The target was a DNA breaking-rejoining protein from Xanthomonadales, or possibly one domain of it.

Target sequence: MAVLLAMAGTASAADPACKTNFKQEGKFMTGRSFTTFDTVPGVNVSTAYKRIYAEGTKSGLRVASSDEKAGVISFEQPNGGVDFTGAKATLPWNVVIEAQGKKDVKITVTKTTPGGFSTSTDFQITSMCAVIDAAR

Starting design, a 91-residue minibinder: QNSVYFSAEELRALFRKMHDEATRLLRGEVPGKAEALAAVQKNEAFLGFLERKYAERKEGYSPEDQFNLENQFLAARGYLAVVEEKVRERQ

Predicted complex (target, then binder):
Amino acid sequence: MAVLLAMAGTASAADPACKTNFKQEGKFMTGRSFTTFDTVPGVNVSTAYKRIYAEGTKSGLRVASSDEKAGVISFEQPNGGVDFTGAKATLPWNVVIEAQGKKDVKITVTKTTPGGFSTSTDFQITSMCAVIDAAR
Amino acid sequence: QNSVYFSAEELRALFRKMHDEATRLLRGEVPGKAEALAAVQKNEAFLGFLERKYAERKEGYSPEDQFNLENQFLAARGYLAVVEEKVRERQ
Repeated sequence: MAVLLAMAGTASAADPACKTNFKQEGKFMTGRSFTTFDTVPGVNVSTAYKRIYAEGTKSGLRVASSDEKAGVISFEQPNGGVDFTGAKATLPWNVVIEAQGKKDVKITVTKTTPGGFSTSTDFQITSMCAVIDAAR
Repeated sequence: QNSVYFSAEELRALFRKMHDEATRLLRGEVPGKAEALAAVQKNEAFLGFLERKYAERKEGYSPEDQFNLENQFLAARGYLAVVEEKVRERQ
């Protein structure tokens, strides 16, 4: 069973909520929207905002606009999507941080691709979940 | 460490050629339906061949090229699927 333990990583079979909440809408040729969310316990909107803002900029996202009181950050991901010809697109990200109860926040992340552009689903999930996890 | 079957530049050139052919098919510039469908399916098969050869030597590409090429393969797959759908819908 040593090989299974090394391969299974202690059977971490349950996906995190941000992965299971991940949703794609739209069509390849006209544009797609990717959304996920999770609740982060034990933080308020201001703290989550500051952590997400710092993580996004460290990760190479550019802040297009933001409002700490509203709990909103709009990022741009340079060269985040590629089309058939190899042309690259800057992808917009929108982060909404809402108080949930007295001590928690709900964080929703939305990202879009223009028609004809792709980014792998695994990368979308991983990168979007990393933004939510930065608030923890 | 590993040599690649196709350089990133060679893959980009092949993608451009396949895109040009697929776009002509999308626009109906190949008038025979059966001929157009066969051409789309040849491009889909060739894309699959390129994907396999890329995957076999994936670690021979830079991380930046891996990100860009893998997304380009996805975009090519999506575009060819749309072209095939349009060709099948011809009268």

The site was made largely of loops and strands, spanning target Phe28 and Met29, the stretch from Gln77 to Lys88, and another from Gly116 to Phe123, which ran into a helix. The binder faced it with its first and third helices. All structures and binding outcomes here were computed, and none was measured. Each variant was compared with the reference, meaning the best design up to that point.

## Tyr79Phe

The Tyr79Phe variant was predicted to bind about as strongly as the reference. Binder Tyr79, on the third helix, lay against target Met29 and Phe84, and phenylalanine kept both contacts. The hydroxyl seemed dispensable in this setting, but removing it brought no gain, so tyrosine stayed.

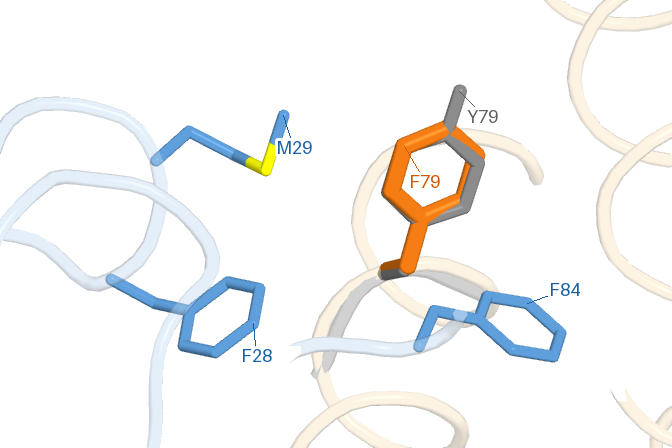
Tyr79Phe near target Phe28, Met29 and Phe84, with the old side chain in gray, the new one in orange and target residues in blue. Here and below, any dashes link polar atoms that lie close in one sampled model; a bond that most other predictions lack is treated as absent in the text.

## Tyr79Gln

Given Tyr79Gln, the model expected greatly diminished binding. It could not place the variant reliably on the target. A flexible, polar amide was probably a poor substitute for a broad ring against the greasy side chains of target Met29 and Phe84.

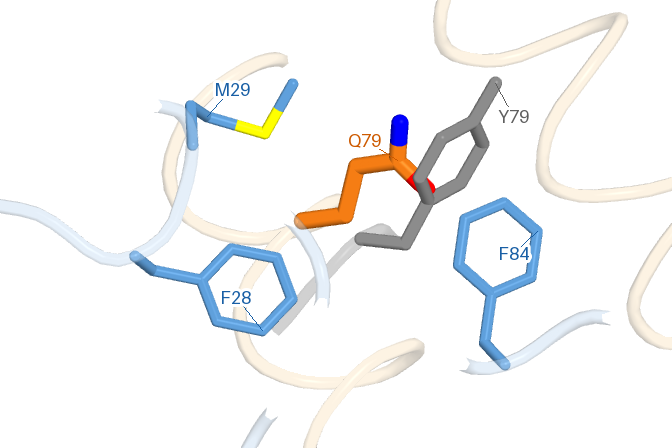
Tyr79Gln beside target Phe28, Met29 and Phe84.

## Gln72Asn

With Gln72Asn, predicted affinity fell sharply. Binder Gln72, on the third helix, had touched target Val82, Phe84 and Gly86 and hydrogen-bonded to the backbone of Phe84. The variant had no trustworthy bound structure. Asparagine carries the same amide on a chain one carbon shorter, which may have left that backbone out of reach.

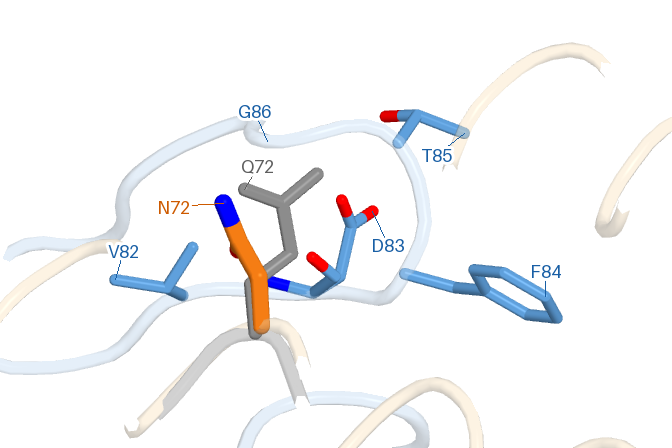
Gln72Asn, laid onto the earlier design's pose, with target Val82, Phe84 and Gly86.

## Phe67Gln

The Phe67Gln variant was predicted to bind less strongly than the reference. The ring of binder Phe67, on the third helix, had rested on target Phe123, whereas glutamine found no lasting partner. Binder Gln72 also lost its packing on target Phe84, and binder Ala75 on target Phe28. A new salt bridge from binder Glu64 to target Lys88 apparently could not make up for these nonpolar contacts.

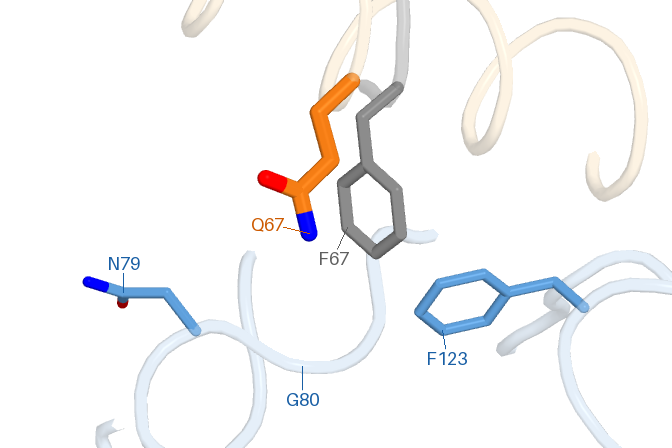
Phe67Gln near target Asn79, Gly80 and Phe123.

## Leu74Asp

Given Leu74Asp, the model expected essentially unaltered binding. Binder Leu74, on the third helix, had leaned on target Ser120. Aspartate only grazed the target from Ser118 to Thr121, and binder Gln72 lost its packing on target Phe84. These small, polar target residues may tolerate a charge nearby while offering leucine little to bury against. Leucine was kept.

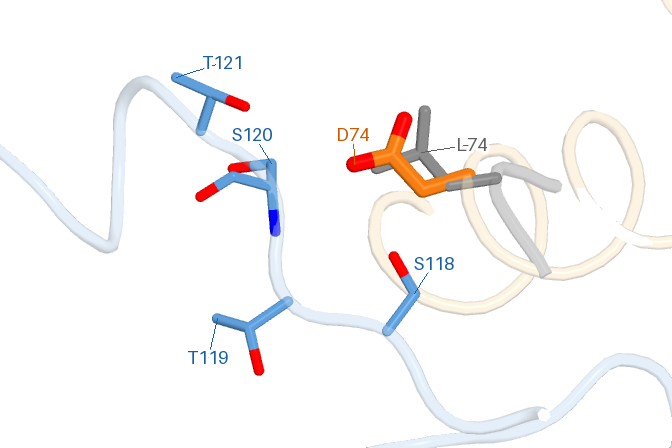
Leu74Asp alongside target Ser118, Thr119, Ser120 and Thr121.

## Leu80Ile

With Leu80Ile, predicted affinity rose, and the variant became the new reference. Both side chains sat on the binder's third helix and touched target Phe84, while binder Ala75 lost its contact with target Phe28. The contacts alone did not explain the gain, though isoleucine's branch near the backbone may have fitted the ring more snugly.

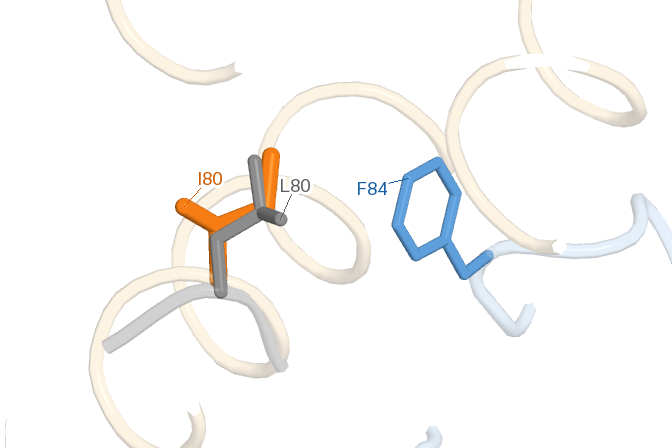
Leu80Ile next to target Phe84.

## His19Tyr

The His19Tyr variant was predicted to bind far less strongly than the reference, now carrying Ile80. Binder His19, on the first helix, had nestled against target Phe84 and Thr85. With tyrosine there, the model settled on no dependable arrangement. The longer side chain may have crowded the loop, or failed to replace histidine's polar ring.

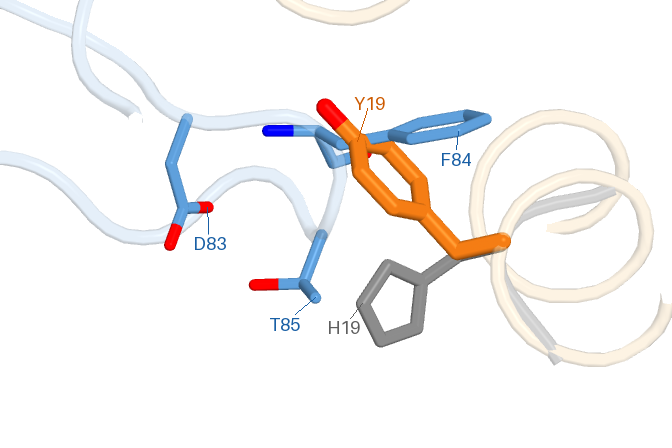
His19Tyr, laid onto the earlier design's pose, with target Asp83, Phe84 and Thr85.

## Ala76Arg

Given Ala76Arg, the model expected much weaker binding. Binder Ala76, on the third helix, had set its methyl group against target Phe84, and the arginine variant could not be docked convincingly. A long, charged side chain probably had no room where the helix came so close to the ring.

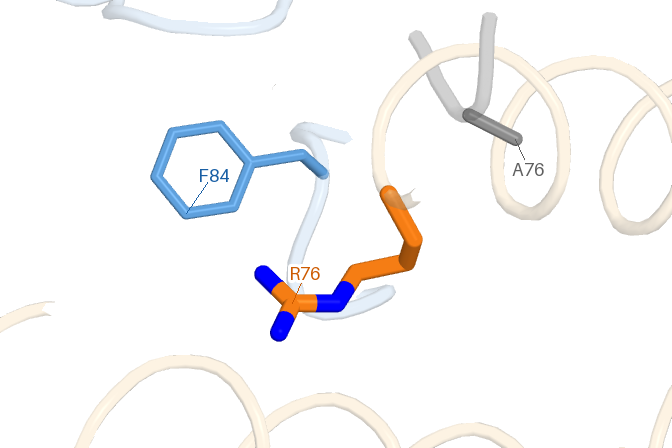
Ala76Arg beside target Phe84.

## Gln72Val

With Gln72Val, predicted affinity fell. Valine still touched target Val82 and Phe84, but it lost the contact with target Gly86 and had no polar group for the hydrogen bond to the Phe84 backbone. Together with the asparagine result, this suggested that binder position 72 needed both glutamine's reach and its amide.

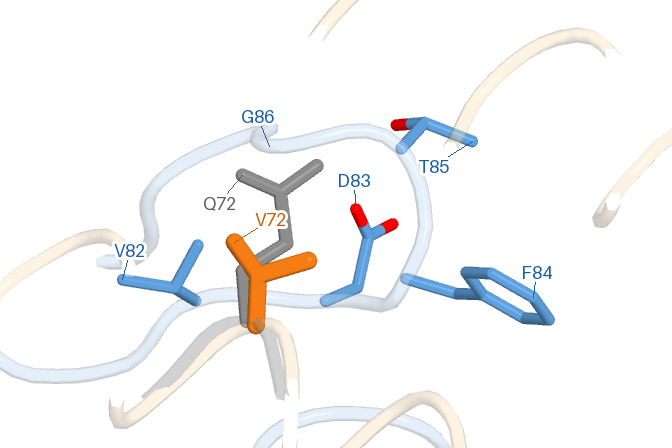
Gln72Val facing target Val82, Phe84 and Gly86.

## Phe67Tyr

The Phe67Tyr variant was predicted to bind about as strongly as the reference. Binder Phe67 by now touched target Gly80 as well as Phe123. Tyrosine kept the Phe123 contact and traded packing on Gly80 for hydrogen bonds to the target backbone at Asn79 and Gly80. Such bonds must displace water, which may be why they brought no net gain. Phenylalanine stayed.

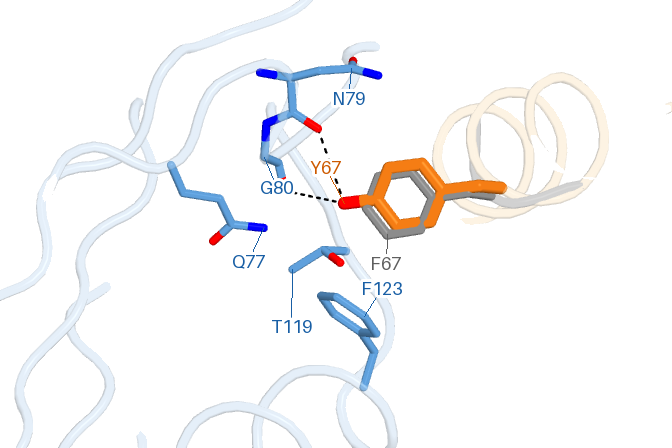
Phe67Tyr among target Asn79, Gly80 and Phe123.

## Asn71Ser

Given Asn71Ser, the model expected improved binding, and this variant became the reference. Binder Asn71, on the third helix, had touched target Val82 and Ser118 and hydrogen-bonded to the backbone of Ser120. Serine kept that bond and the Val82 contact, while touching Thr119 instead of Ser118.

Its neighbors gained too: binder Phe67 reached target Ser120, binder Glu70 formed a hydrogen bond to the same residue, and binder Ala75 regained target Phe28. The smaller side chain plausibly let the helix settle closer without giving up its hold on the backbone.

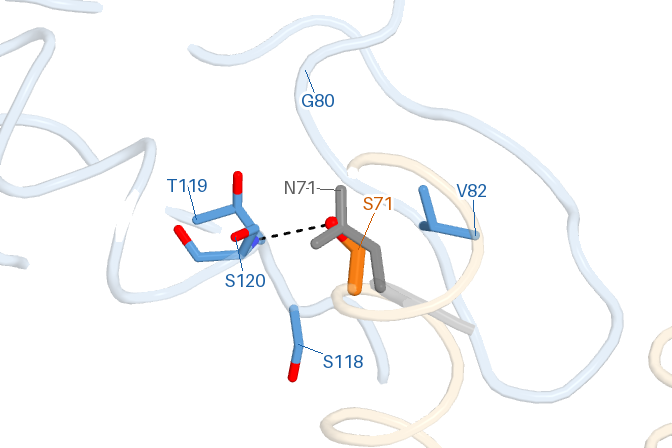
Asn71Ser with target Val82, Ser118, Thr119 and Ser120.

## Ala76Phe

With Ala76Phe, predicted affinity dropped steeply from that of the reference, which now held Ser71 and Ile80. Binder Ala76 had been touching target Phe84, but the variant yielded no credible complex. Two aromatic rings can pack well, but only where there is space. Since uncharged phenylalanine fared as arginine had, size looked like the shared problem.

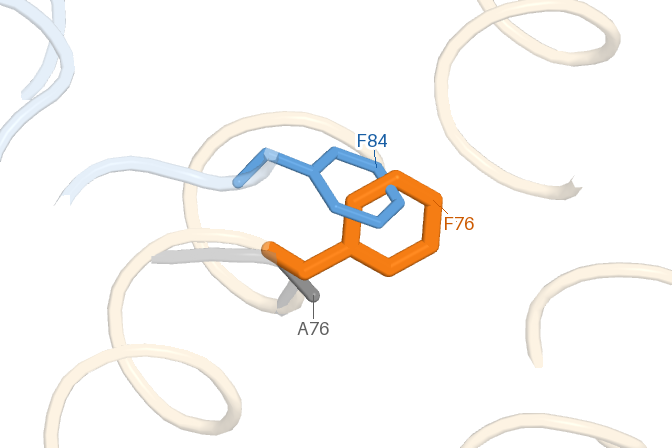
Ala76Phe, laid onto the earlier design's pose, near target Phe84.

## Tyr79Phe with Ser71 and Ile80

On this reference, the Tyr79Phe variant was predicted to bind far less strongly. The ring still met target Met29 and Phe84, but contacts shifted farther along the helix. Binder Phe67 let go of target Gly80 and Ser120, and binder Glu70 lost its bond to Ser120. In exchange, binder Asn68 touched target Val82 and binder Ser71 bonded to that residue's backbone.

The local contacts did not show why the hydroxyl mattered now. A swap that had looked neutral in the starting design did not stay neutral once other positions changed.

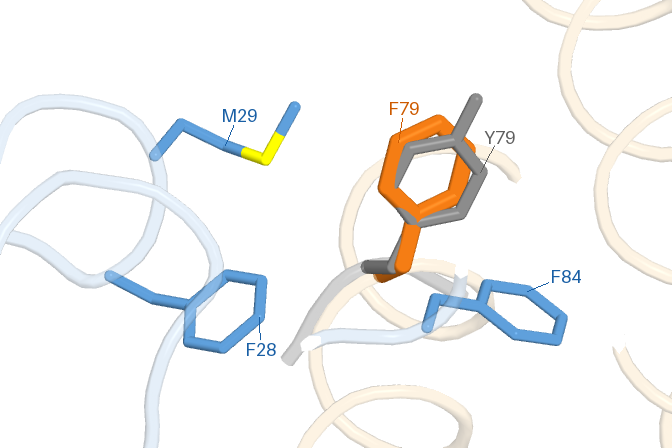
Tyr79Phe with target Phe28, Met29 and Phe84.

## Ala76Trp

Given Ala76Trp, the model expected severely diminished binding. Tryptophan put the largest side chain where the binder's alanine had met target Phe84, and no reliable binding geometry emerged. As with arginine and phenylalanine, the likeliest reading was too much bulk for a narrow gap.

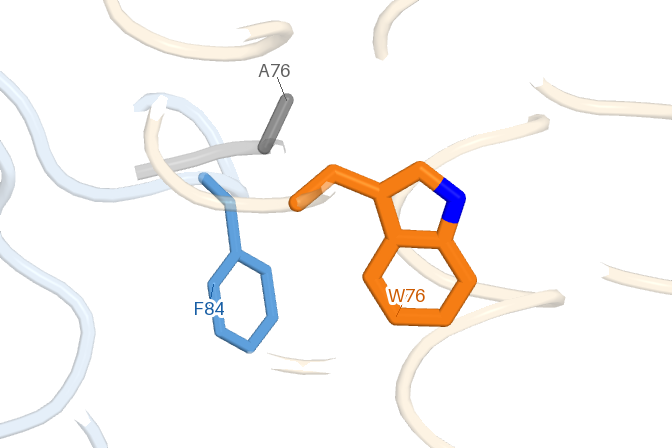
Ala76Trp beside target Phe84.

## Glu70Asp

With Glu70Asp, predicted affinity declined. Binder Glu70, on the third helix, had hydrogen-bonded to target Ser120, while aspartate held no consistent contact. The charge was the same, so the shorter reach was the probable cause. Binder Phe67 also shifted from target Gly80 and Ser120 to Asn79, binder Ser71 exchanged target Thr119 for Gly81, and binder Asn68 picked up target Val82.

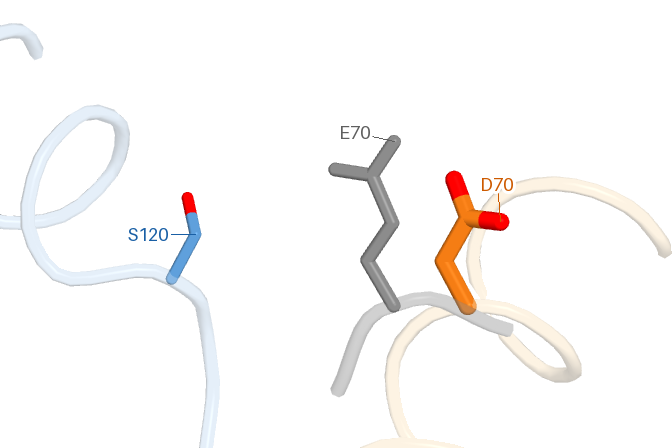
Glu70Asp near target Ser120.

## Ser71Thr

The Ser71Thr variant was predicted to bind much less strongly than the reference. Threonine kept serine's contacts with target Val82 and Thr119 and added Ser118, to which the backbone of binder Ala75 also formed a hydrogen bond. However, binder positions 70 and 71 both lost their hydrogen bonds to target Ser120. The extra methyl group may have turned the hydroxyl away or pushed the helix off that loop.

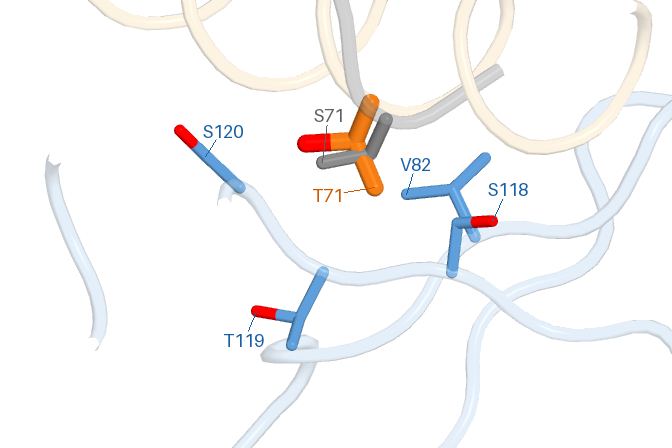
Ser71Thr facing target Val82, Ser118, Thr119 and Ser120.

## Val82Leu

Given Val82Leu in the binder, the model expected far weaker binding. This third-helix position touched target Met29 with either side chain, so the contacts left the loss unexplained. Leucine's extra length and different branching may have fitted poorly against the methionine.

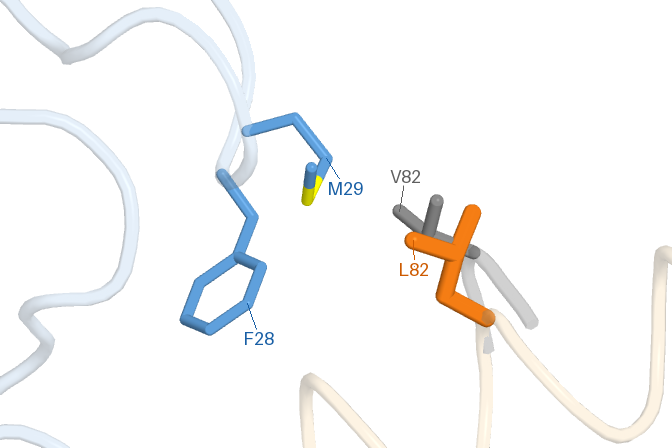
Binder Val82Leu beside target Phe28 and Met29.

## Phe15Tyr

With Phe15Tyr, predicted affinity fell a long way. Binder Phe15, on the first helix, had been one of several residues surrounding target Phe84, and the model could not position the tyrosine variant with any certainty. The added hydroxyl may have been forced into a tight, nonpolar space without a hydrogen-bonding partner.

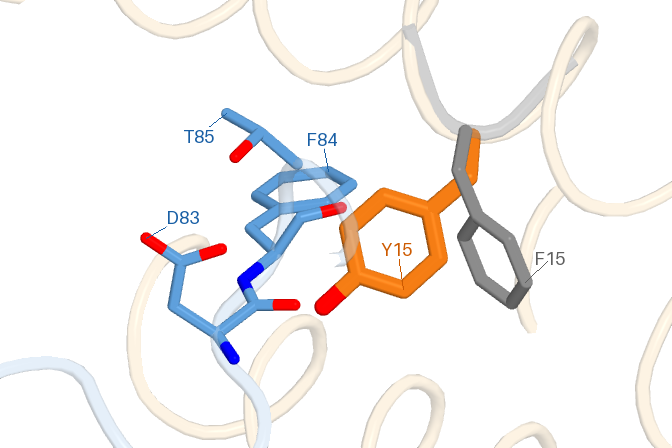
Phe15Tyr, laid onto the earlier design's pose, with target Asp83, Phe84 and Thr85.

## The resulting design

The best design overall carried Asn71Ser/Leu80Ile. It was predicted to bind far better than the starting design, with a confidently modelled interface.

Final sequence: QNSVYFSAEELRALFRKMHDEATRLLRGEVPGKAEALAAVQKNEAFLGFLERKYAERKEGYSPEDQFNLESQFLAARGYIAVVEEKVRERQ

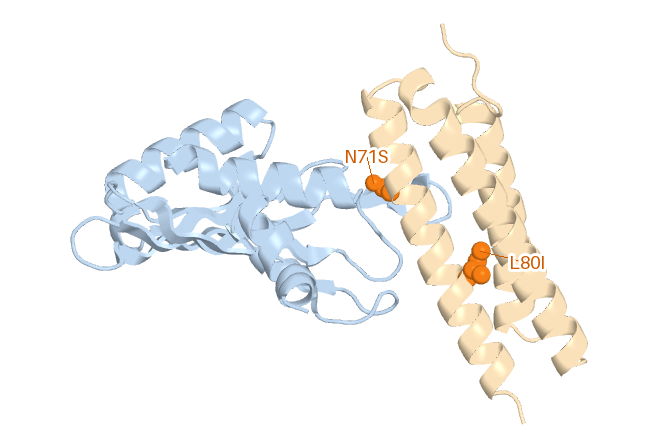
The final complex, with the target in pale blue, the binder in pale orange and the side chains changed by Asn71Ser/Leu80Ile as orange spheres.

## What this target wants

The predictions favored a close-fitting pocket for target Phe84, built from binder Phe15, Met18, His19, Gln72, Ala76, Tyr79 and Ile80. Within it, they preferred tiny alanine at 76, isoleucine over leucine at 80, and glutamine at 72, long enough to bond to the target backbone. Target Met29 was best served by tyrosine at binder position 79 and compact valine at 82.

Around target Ser120, the model favored a small hydrogen-bonding serine at binder position 71 and the reach of glutamate at 70. Binder position 67 called for an aromatic ring against target Phe123, either phenylalanine or tyrosine, while position 74 tolerated aspartate in the starting design.

The changes to avoid, by these predictions, were bulk at binder position 76, tyrosine at 15 or 19, shorter side chains at 70 or 72, threonine at 71, leucine at 82, and glutamine in place of the rings at 67 or 79. Even removing the hydroxyl from binder Tyr79 was disfavored once Ser71 and Ile80 were in place.